The target was a glutaredoxin family protein from Cystobacterineae.

Target sequence: MKVDIYSKPSCSLCDEAIDVVERVRARIPFELRIISILEDPAAMMAWRYDIPVVVMDGEPAFKHRVDEAAFEARLRRG

Starting nanobody binder: EVQLVESGGGVVQPGGSLRLSCAASGFIFSVGGMYWYRQAAGIERELIAYISRTNSAYYVDSVKGRFTISRDNSENTMYLQMNSLRAEDTGLYYCARAGTRITGLIITFSPDFHWGQGTLVTVSS

Structure prediction before any mutation:
Amino acid sequence: MKVDIYSKPSCSLCDEAIDVVERVRARIPFELRIISILEDPAAMMAWRYDIPVVVMDGEPAFKHRVDEAAFEARLRRG
Amino acid sequence: EVQLVESGGGVVQPGGSLRLSCAASGFIFSVGGMYWYRQAAGIERELIAYISRTNSAYYVDSVKGRFTISRDNSENTMYLQMNSLRAEDTGLYYCARAGTRITGLIITFSPDFHWGQGTLVTVSS
């Protein structure tokens, strides 16, 4: 399972989402990437008003906030 | 090379206090969260506390209210203040961190953790 979080600097919602995802990583290992949309023109075009965007195995799964239980359930489905 | 070195363990009486430290090197400390685990004899290593890169702290119920996790990014050090210690807190305490790599503006955290050697805490009368 690969999880990408699209973010930007100085983004408190992004920090909150990362904290939730990192907390789950303590129990369920997965690769996590934190990606600035400043370095990704496609993500900038698609999501600049939606960040943070959590993408799981290539599919957008959460925007703005991450529900810990829903995130964990999605990880377990694979 | 990544190093995590725990210290501050020892023998204390029930109700006592200890402060553990985790000195870190070989990676950019400030960009990710840090973890404390403990392992009692015959039991799997268990997470007890987590501190995010922004100083948000989380605890399992068995230590909540008694233990305080903190970090000092300028010293590359994480701490665990343990108060009101009980016999069941006896065990080997480990700090941990996900493998971390930075490429441009992408931070990658590996599913594999780096672990310290542990510091022993014994709570007995």

Every structure and effect reported here came from computer prediction, not measurement.

In round 1, the binder received R to Y at position 53 and L to D at position 105, and its predicted affinity came out behind the starting design's. Y53 traded a salt bridge with target D15 for a hydrogen bond and contact with target I18. D105 lost a backbone hydrogen bond to target S36 and put a negative charge beside target E39. Either mutation could have been responsible, and neither was kept.

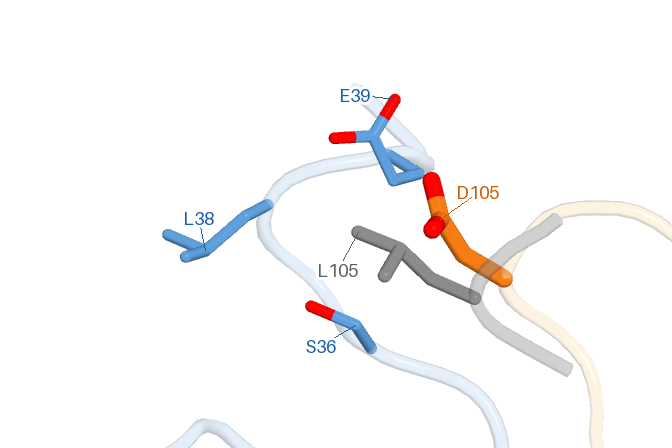
L to D at position 105 near target S36, L38 and E39, with the old side chain gray, the new one orange and target residues blue. The close-ups each come from a single predicted structure, whose polar contacts are dashed; a bond that most other predictions lack is treated as absent in the text.

Given Y to F at position 50 and D to Y at position 112 in round 2, predicted binding rose. F50, lacking the hydroxyl, gave up a hydrogen bond to target E22 but still lay against target E22 and R23. Neither residue at 112 touched the target steadily, although neighboring binder F113 gained contact with target A26. The pair became the running best, with the credit unresolved.

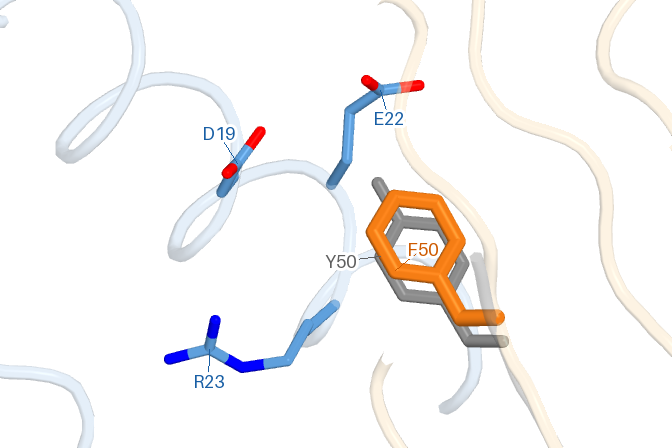
Y to F at position 50, with target D19, E22 and R23.

Round 3 changed L to G at position 105, and the modelled hold on the target tightened. Leucine had rested on target S36 and E39. Glycine kept the backbone hydrogen bond to S36 and added one from its backbone to E39, perhaps because removing the side chain let this part of CDR3 settle differently. G105 was carried forward.

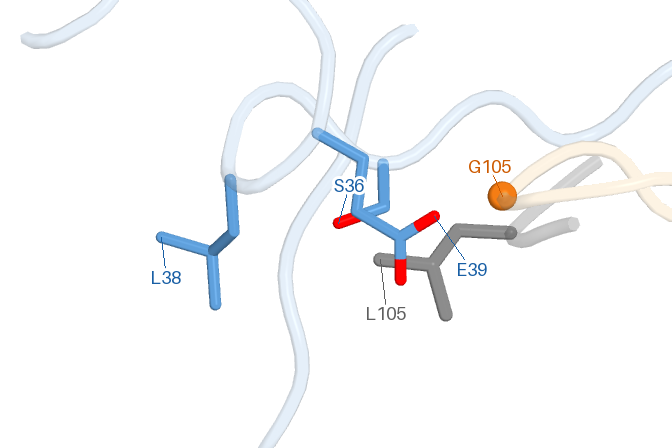
L to G at position 105, with target S36, L38 and E39.

Round 4 set G to Y at position 32 against the running best, which kept the advantage in predicted binding. Glycine had grazed target E22, whereas tyrosine found no steady partner. Binder G33 and S56 lost hydrogen bonds to target E22 and D19, respectively, and binder P111 left target P29, suggesting that the bulky ring shifted the pose.

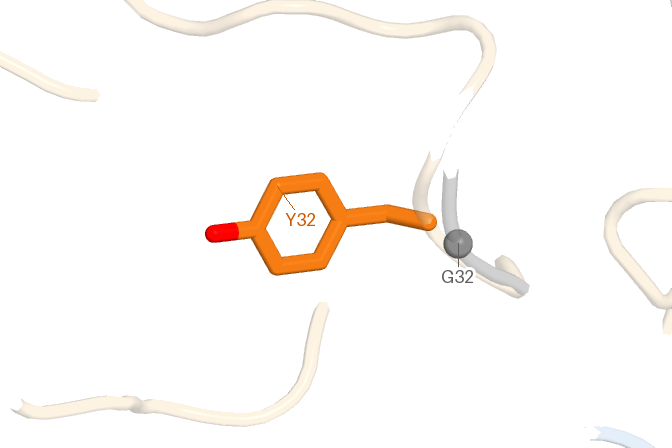
G to Y at position 32, with the old binder laid onto the new pose and no target residue close enough to draw.

Introduced in round 5, R to G at position 53 and G to R at position 105 impaired predicted binding. R105 formed a salt bridge with target E39, but both backbone hydrogen bonds at that position disappeared, as did the salt bridge from binder R53 to target D15. The new charge pair apparently did not repay these losses.

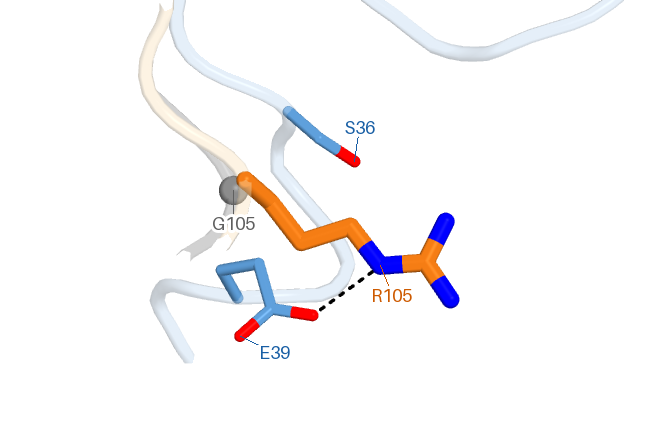
G to R at position 105, with target S36 and E39.

Round 6 combined A to T at position 98, I to V at position 106, F to D at position 109 and S to W at position 110, and computed affinity fell behind the running best. T98 and V106 preserved their contacts, and W110 added one with target E31. D109 gained a salt bridge to target R25 but left target I34 and approached the like charge of target E22. Binder G33, Y35 and Y37 also lost their hydrogen bonds to the target, though no single mutation could be blamed.

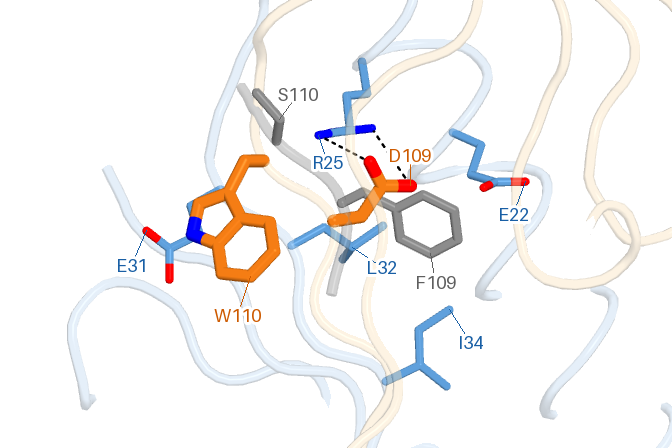
F to D at position 109 and S to W at position 110, with target E22, R25, E31, L32 and I34.

With T to Y at position 54 and F to M at position 109 in round 7, predicted binding stayed about level. Y54 still touched target D15. M109 retained packing and a backbone hydrogen bond with target L32 while exchanging target I34 for E22, suggesting that another hydrophobic side chain could serve here. Binder S56 lost its hydrogen bond to target D19. The running best stood.

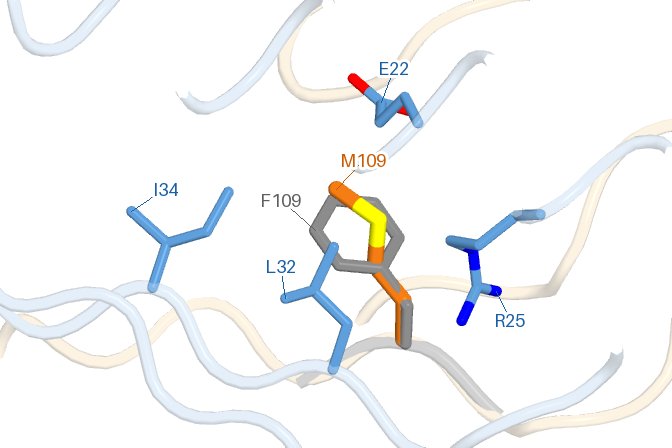
F to M at position 109, with target E22, R25, L32 and I34.

The mutations in round 8 were I to T at position 28, F to Y at position 50, T to I at position 108 and F to L at position 113, and the modelled hold became far looser. Position 28 stayed off the interface, and I108 kept the contacts with target E31 and R33. However, Y50 lost target R23, and L113 failed to reach target R25 and A26 as phenylalanine had. Hydrogen bonds from binder G33 and Y35 to target E22 also vanished, so the damage seemed to center on the target helix.

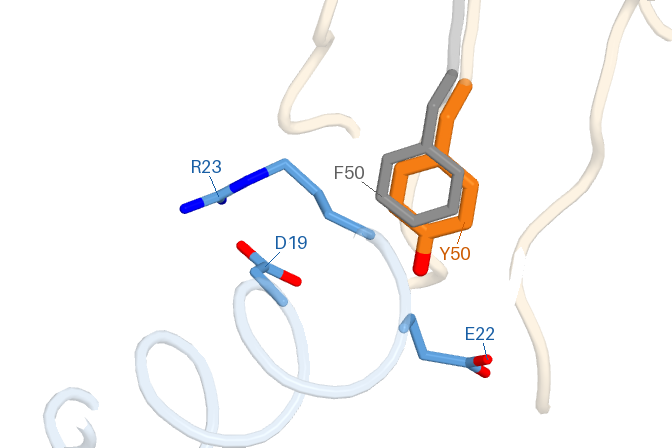
F to Y at position 50, with target D19, E22 and R23.

Round 9 compared Y to K at position 35, R to E at position 53, Y to K at position 58 and S to N at position 110 with the running best, which held a large advantage in predicted binding. The original residues had bonded to target E22, D15, R23 and R25, respectively. The variant could not be placed reliably, so its contacts were unknown, but replacing several anchors together was a plausible cause.

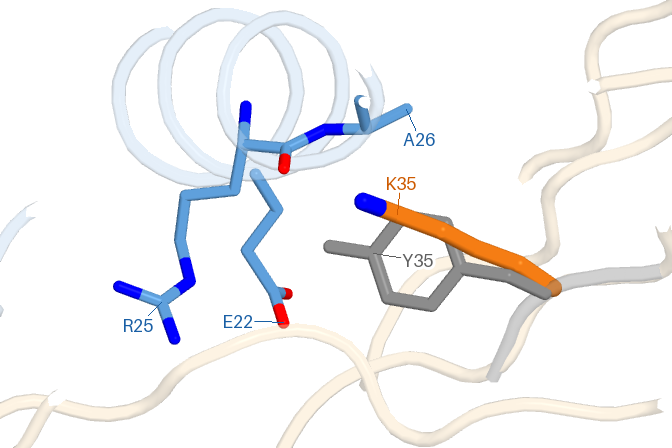
Y to K at position 35, with the variant laid onto the earlier design's pose beside target E22, R25 and A26.

Introduced alone in round 10, F to T at position 113 greatly impaired predicted binding. The phenyl ring had covered target R25 and A26, while the smaller, more polar threonine made no lasting contact. This patch of helix appeared to need a large nonpolar surface against it.

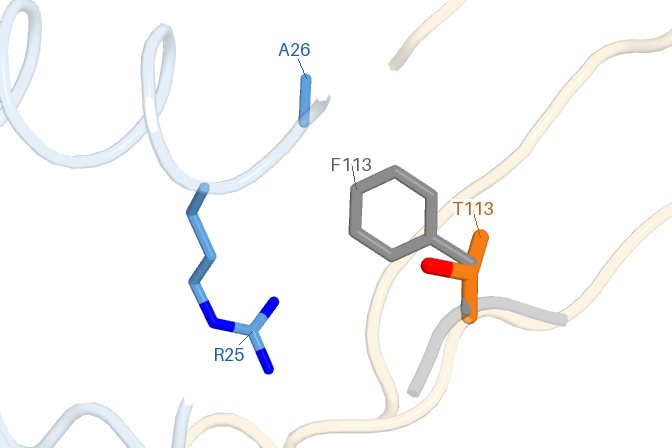
F to T at position 113, with target R25 and A26.

The round 11 variant carried F to Y at position 50, A to T at position 57, T to L at position 100 and S to G at position 110, and its predicted affinity came out far behind. Y50 still lay on target E22 and R23, and positions 57 and 100 had no steady contacts before or after. G110 lost the backbone hydrogen bond to target R25, and binder P111 lost target E31. These modest differences did not clearly explain so large a drop.

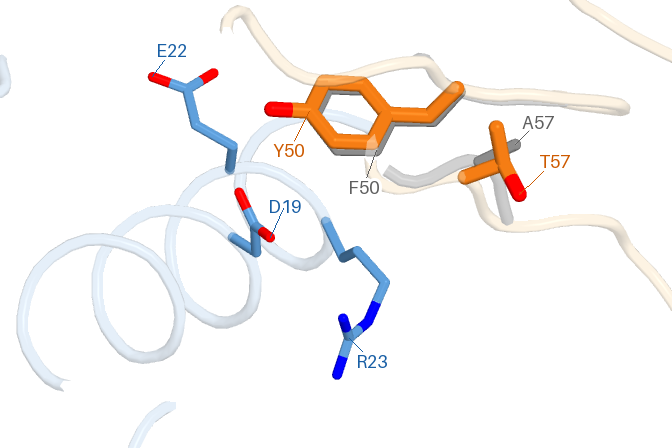
F to Y at position 50 and A to T at position 57, with target D19, E22 and R23.

Given F to N at position 109 in round 12, computed binding dropped. Asparagine kept the backbone pairing with target L32 and added another hydrogen bond to that backbone, but no longer reached target I34. A small polar side chain probably suited these hydrophobic strand residues less well.

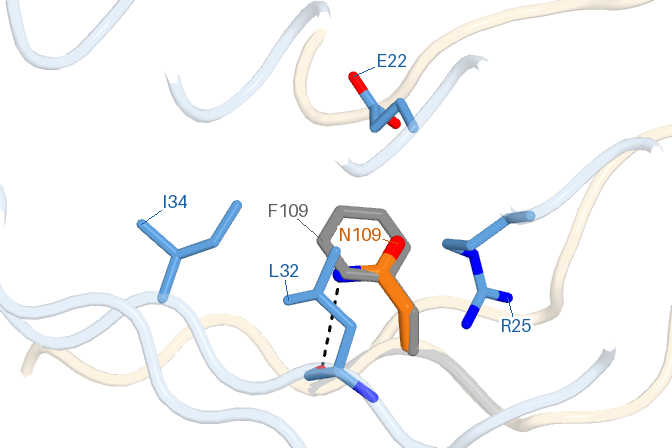
F to N at position 109, with target E22, R25, L32 and I34.

Round 13 changed T to G at position 100, R to T at position 101, T to I at position 103 and S to G at position 110, and the modelled hold grew tighter. The first three positions had no steady target contact in either form, and this time G110 kept the backbone bond to target R25. Binder Y58 gained a hydrogen bond to target D19 as binder S52 and S56 lost theirs. Binder I107 and Y112 settled against target I34 and P29, respectively, while binder G105 lost its bond to target S36. The benefit may have come indirectly through loop shape, and all four mutations entered the running best.

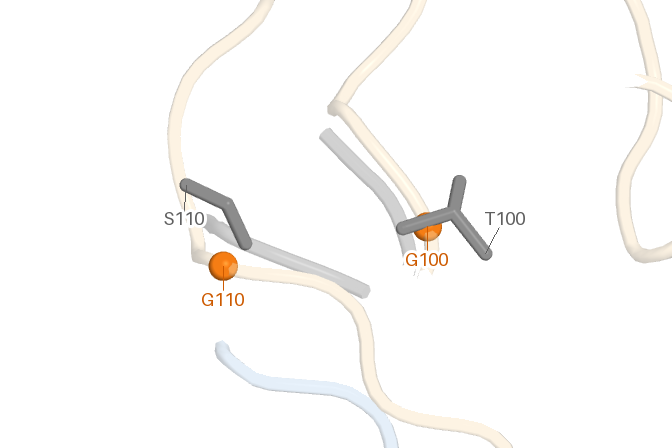
S to G at position 110 and T to G at position 100, with no target residue close enough to draw.

Round 14 set G to L at position 33 and F to Y at position 50 against the running best, and predicted binding strongly favored the running best. L33 touched target E22 but lost glycine's backbone hydrogen bond to it, and Y50 retained only target R23. Binder L47 and Y58 parted from target A26 and D19, respectively. Added bulk may have pushed the binder away from the helix.

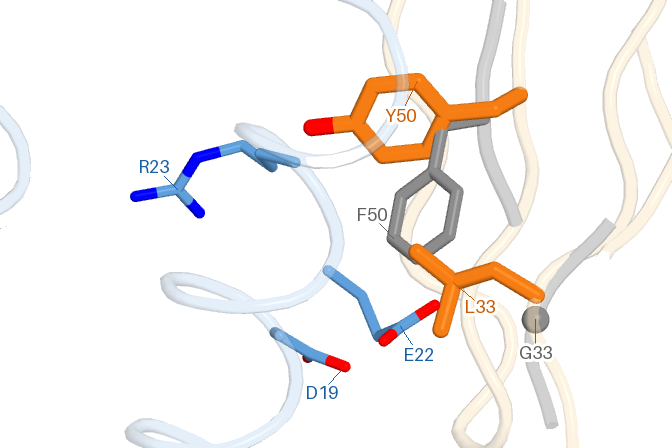
F to Y at position 50 and G to L at position 33, with target D19, E22 and R23.

In round 15, S to E at position 52 and I to T at position 106 weakened predicted binding. E52 brought a negative charge close to target D19, which serine had only brushed. T106 kept target R33 but lost target I35, and several surrounding contacts shifted. Repulsion, reduced hydrophobic contact or both could have accounted for the result.

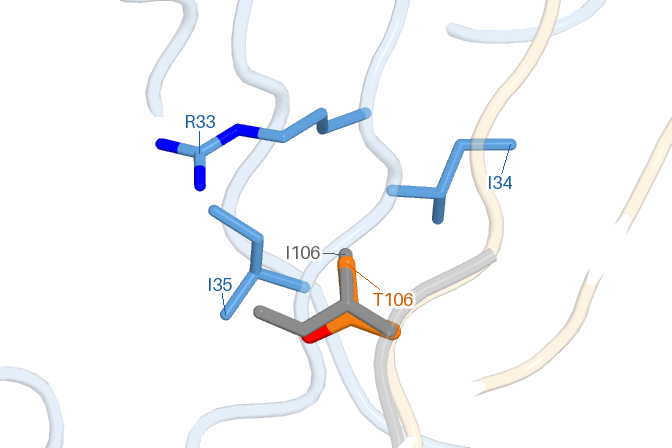
I to T at position 106, with target R33, I34 and I35.

Round 16 combined F to Y at position 50, G to T at position 99, F to Y at position 109 and Y to D at position 112, and expected affinity fell far behind. In the running best, F50 had contacted target E22 and R23, F109 target L32, and Y112 target P29, while G99 had no steady partner. No reliable arrangement emerged for the variant, leaving the cause unresolved.

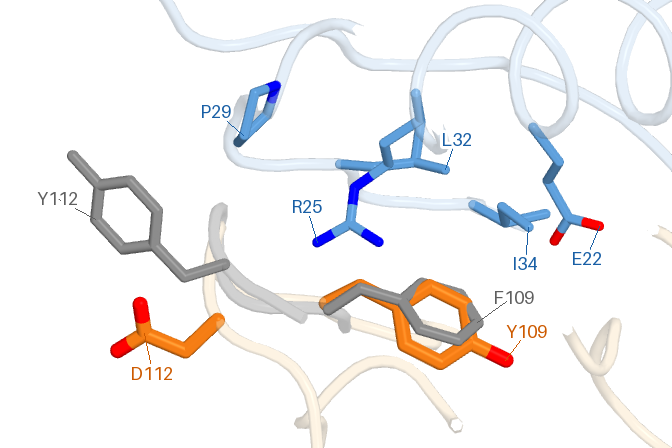
F to Y at position 109 and Y to D at position 112, with target E22, R25, P29, L32 and I34.

With A to D at position 98 in round 17, predicted binding dropped sharply. Aspartate kept alanine's contact with target R25 and added a salt bridge, but binder Y35 lost its packing against target E22 and binder Y58 lost target D19. Accommodating a larger, charged group here probably cost more than the bridge returned.

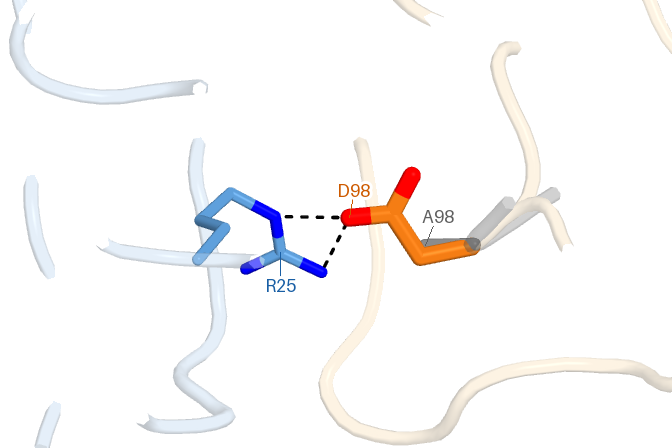
A to D at position 98, with target R25.

Round 18 changed Y to W at position 58, leaving the modelled hold neither clearly tighter nor looser. Tyrosine had touched and hydrogen bonded to target D19 and R23, whereas tryptophan only lay against R23. Its broader ring may have offset the missing bonds. The mutation was not kept.

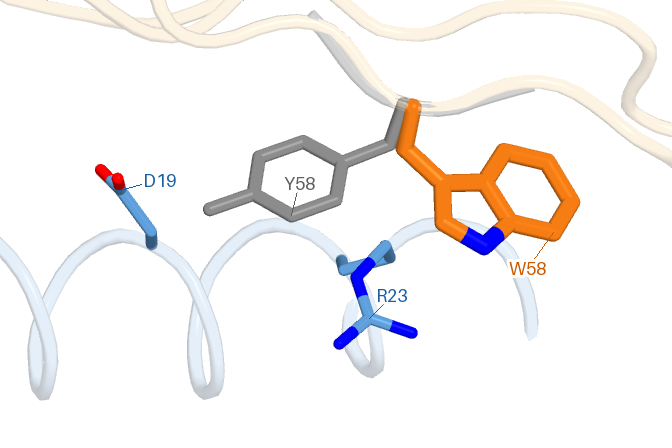
Y to W at position 58, with target D19 and R23.

The best design overall came from round 13 and was predicted to bind far better than the start. It carried Y to F at position 50, T to G at position 100, R to T at position 101, T to I at position 103, L to G at position 105, S to G at position 110 and D to Y at position 112.

Final sequence: EVQLVESGGGVVQPGGSLRLSCAASGFIFSVGGMYWYRQAAGIERELIAFISRTNSAYYVDSVKGRFTISRDNSENTMYLQMNSLRAEDTGLYYCARAGGTIIGGIITFGPYFHWGQGTLVTVSS

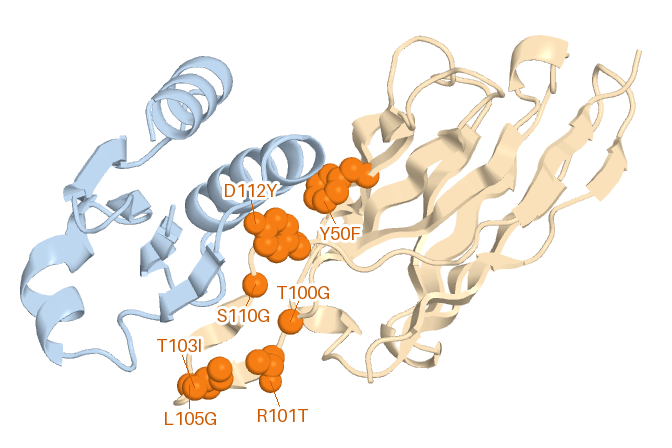
The whole final complex, with the target pale blue, the binder pale orange and side chains that differ from the start shown as orange spheres.

The predictions favored a binder that covered the target helix from D15 to A26 with aromatic side chains, at binder positions 35, 37, 50, 58 and 113. The evidence was clearest for F113, and position 58 accepted either Y or W. Every return from F50 to tyrosine fared far worse, though always alongside other mutations. Small residues seemed preferred at binder positions 32, 33 and 98. Binder R53 supplied a positive partner for target D15, but its contribution was never isolated.

Along the target strand, the predictions favored backbone pairing from binder I107 and F109 to target I34 and L32. They also leaned toward hydrophobic side chains at binder 106 and 109 and glycine at 105, with binder P111 and Y112 covering the target loop around P29. They argued against acidic residues near target D19, E22 or E39, although these were tried only in combinations, and against small polar residues at binder 109 or 113. Every variant that gained a salt bridge also lost existing contacts and was predicted to bind less well, so preserving packing and hydrogen bonds appeared to matter more than adding charge pairs.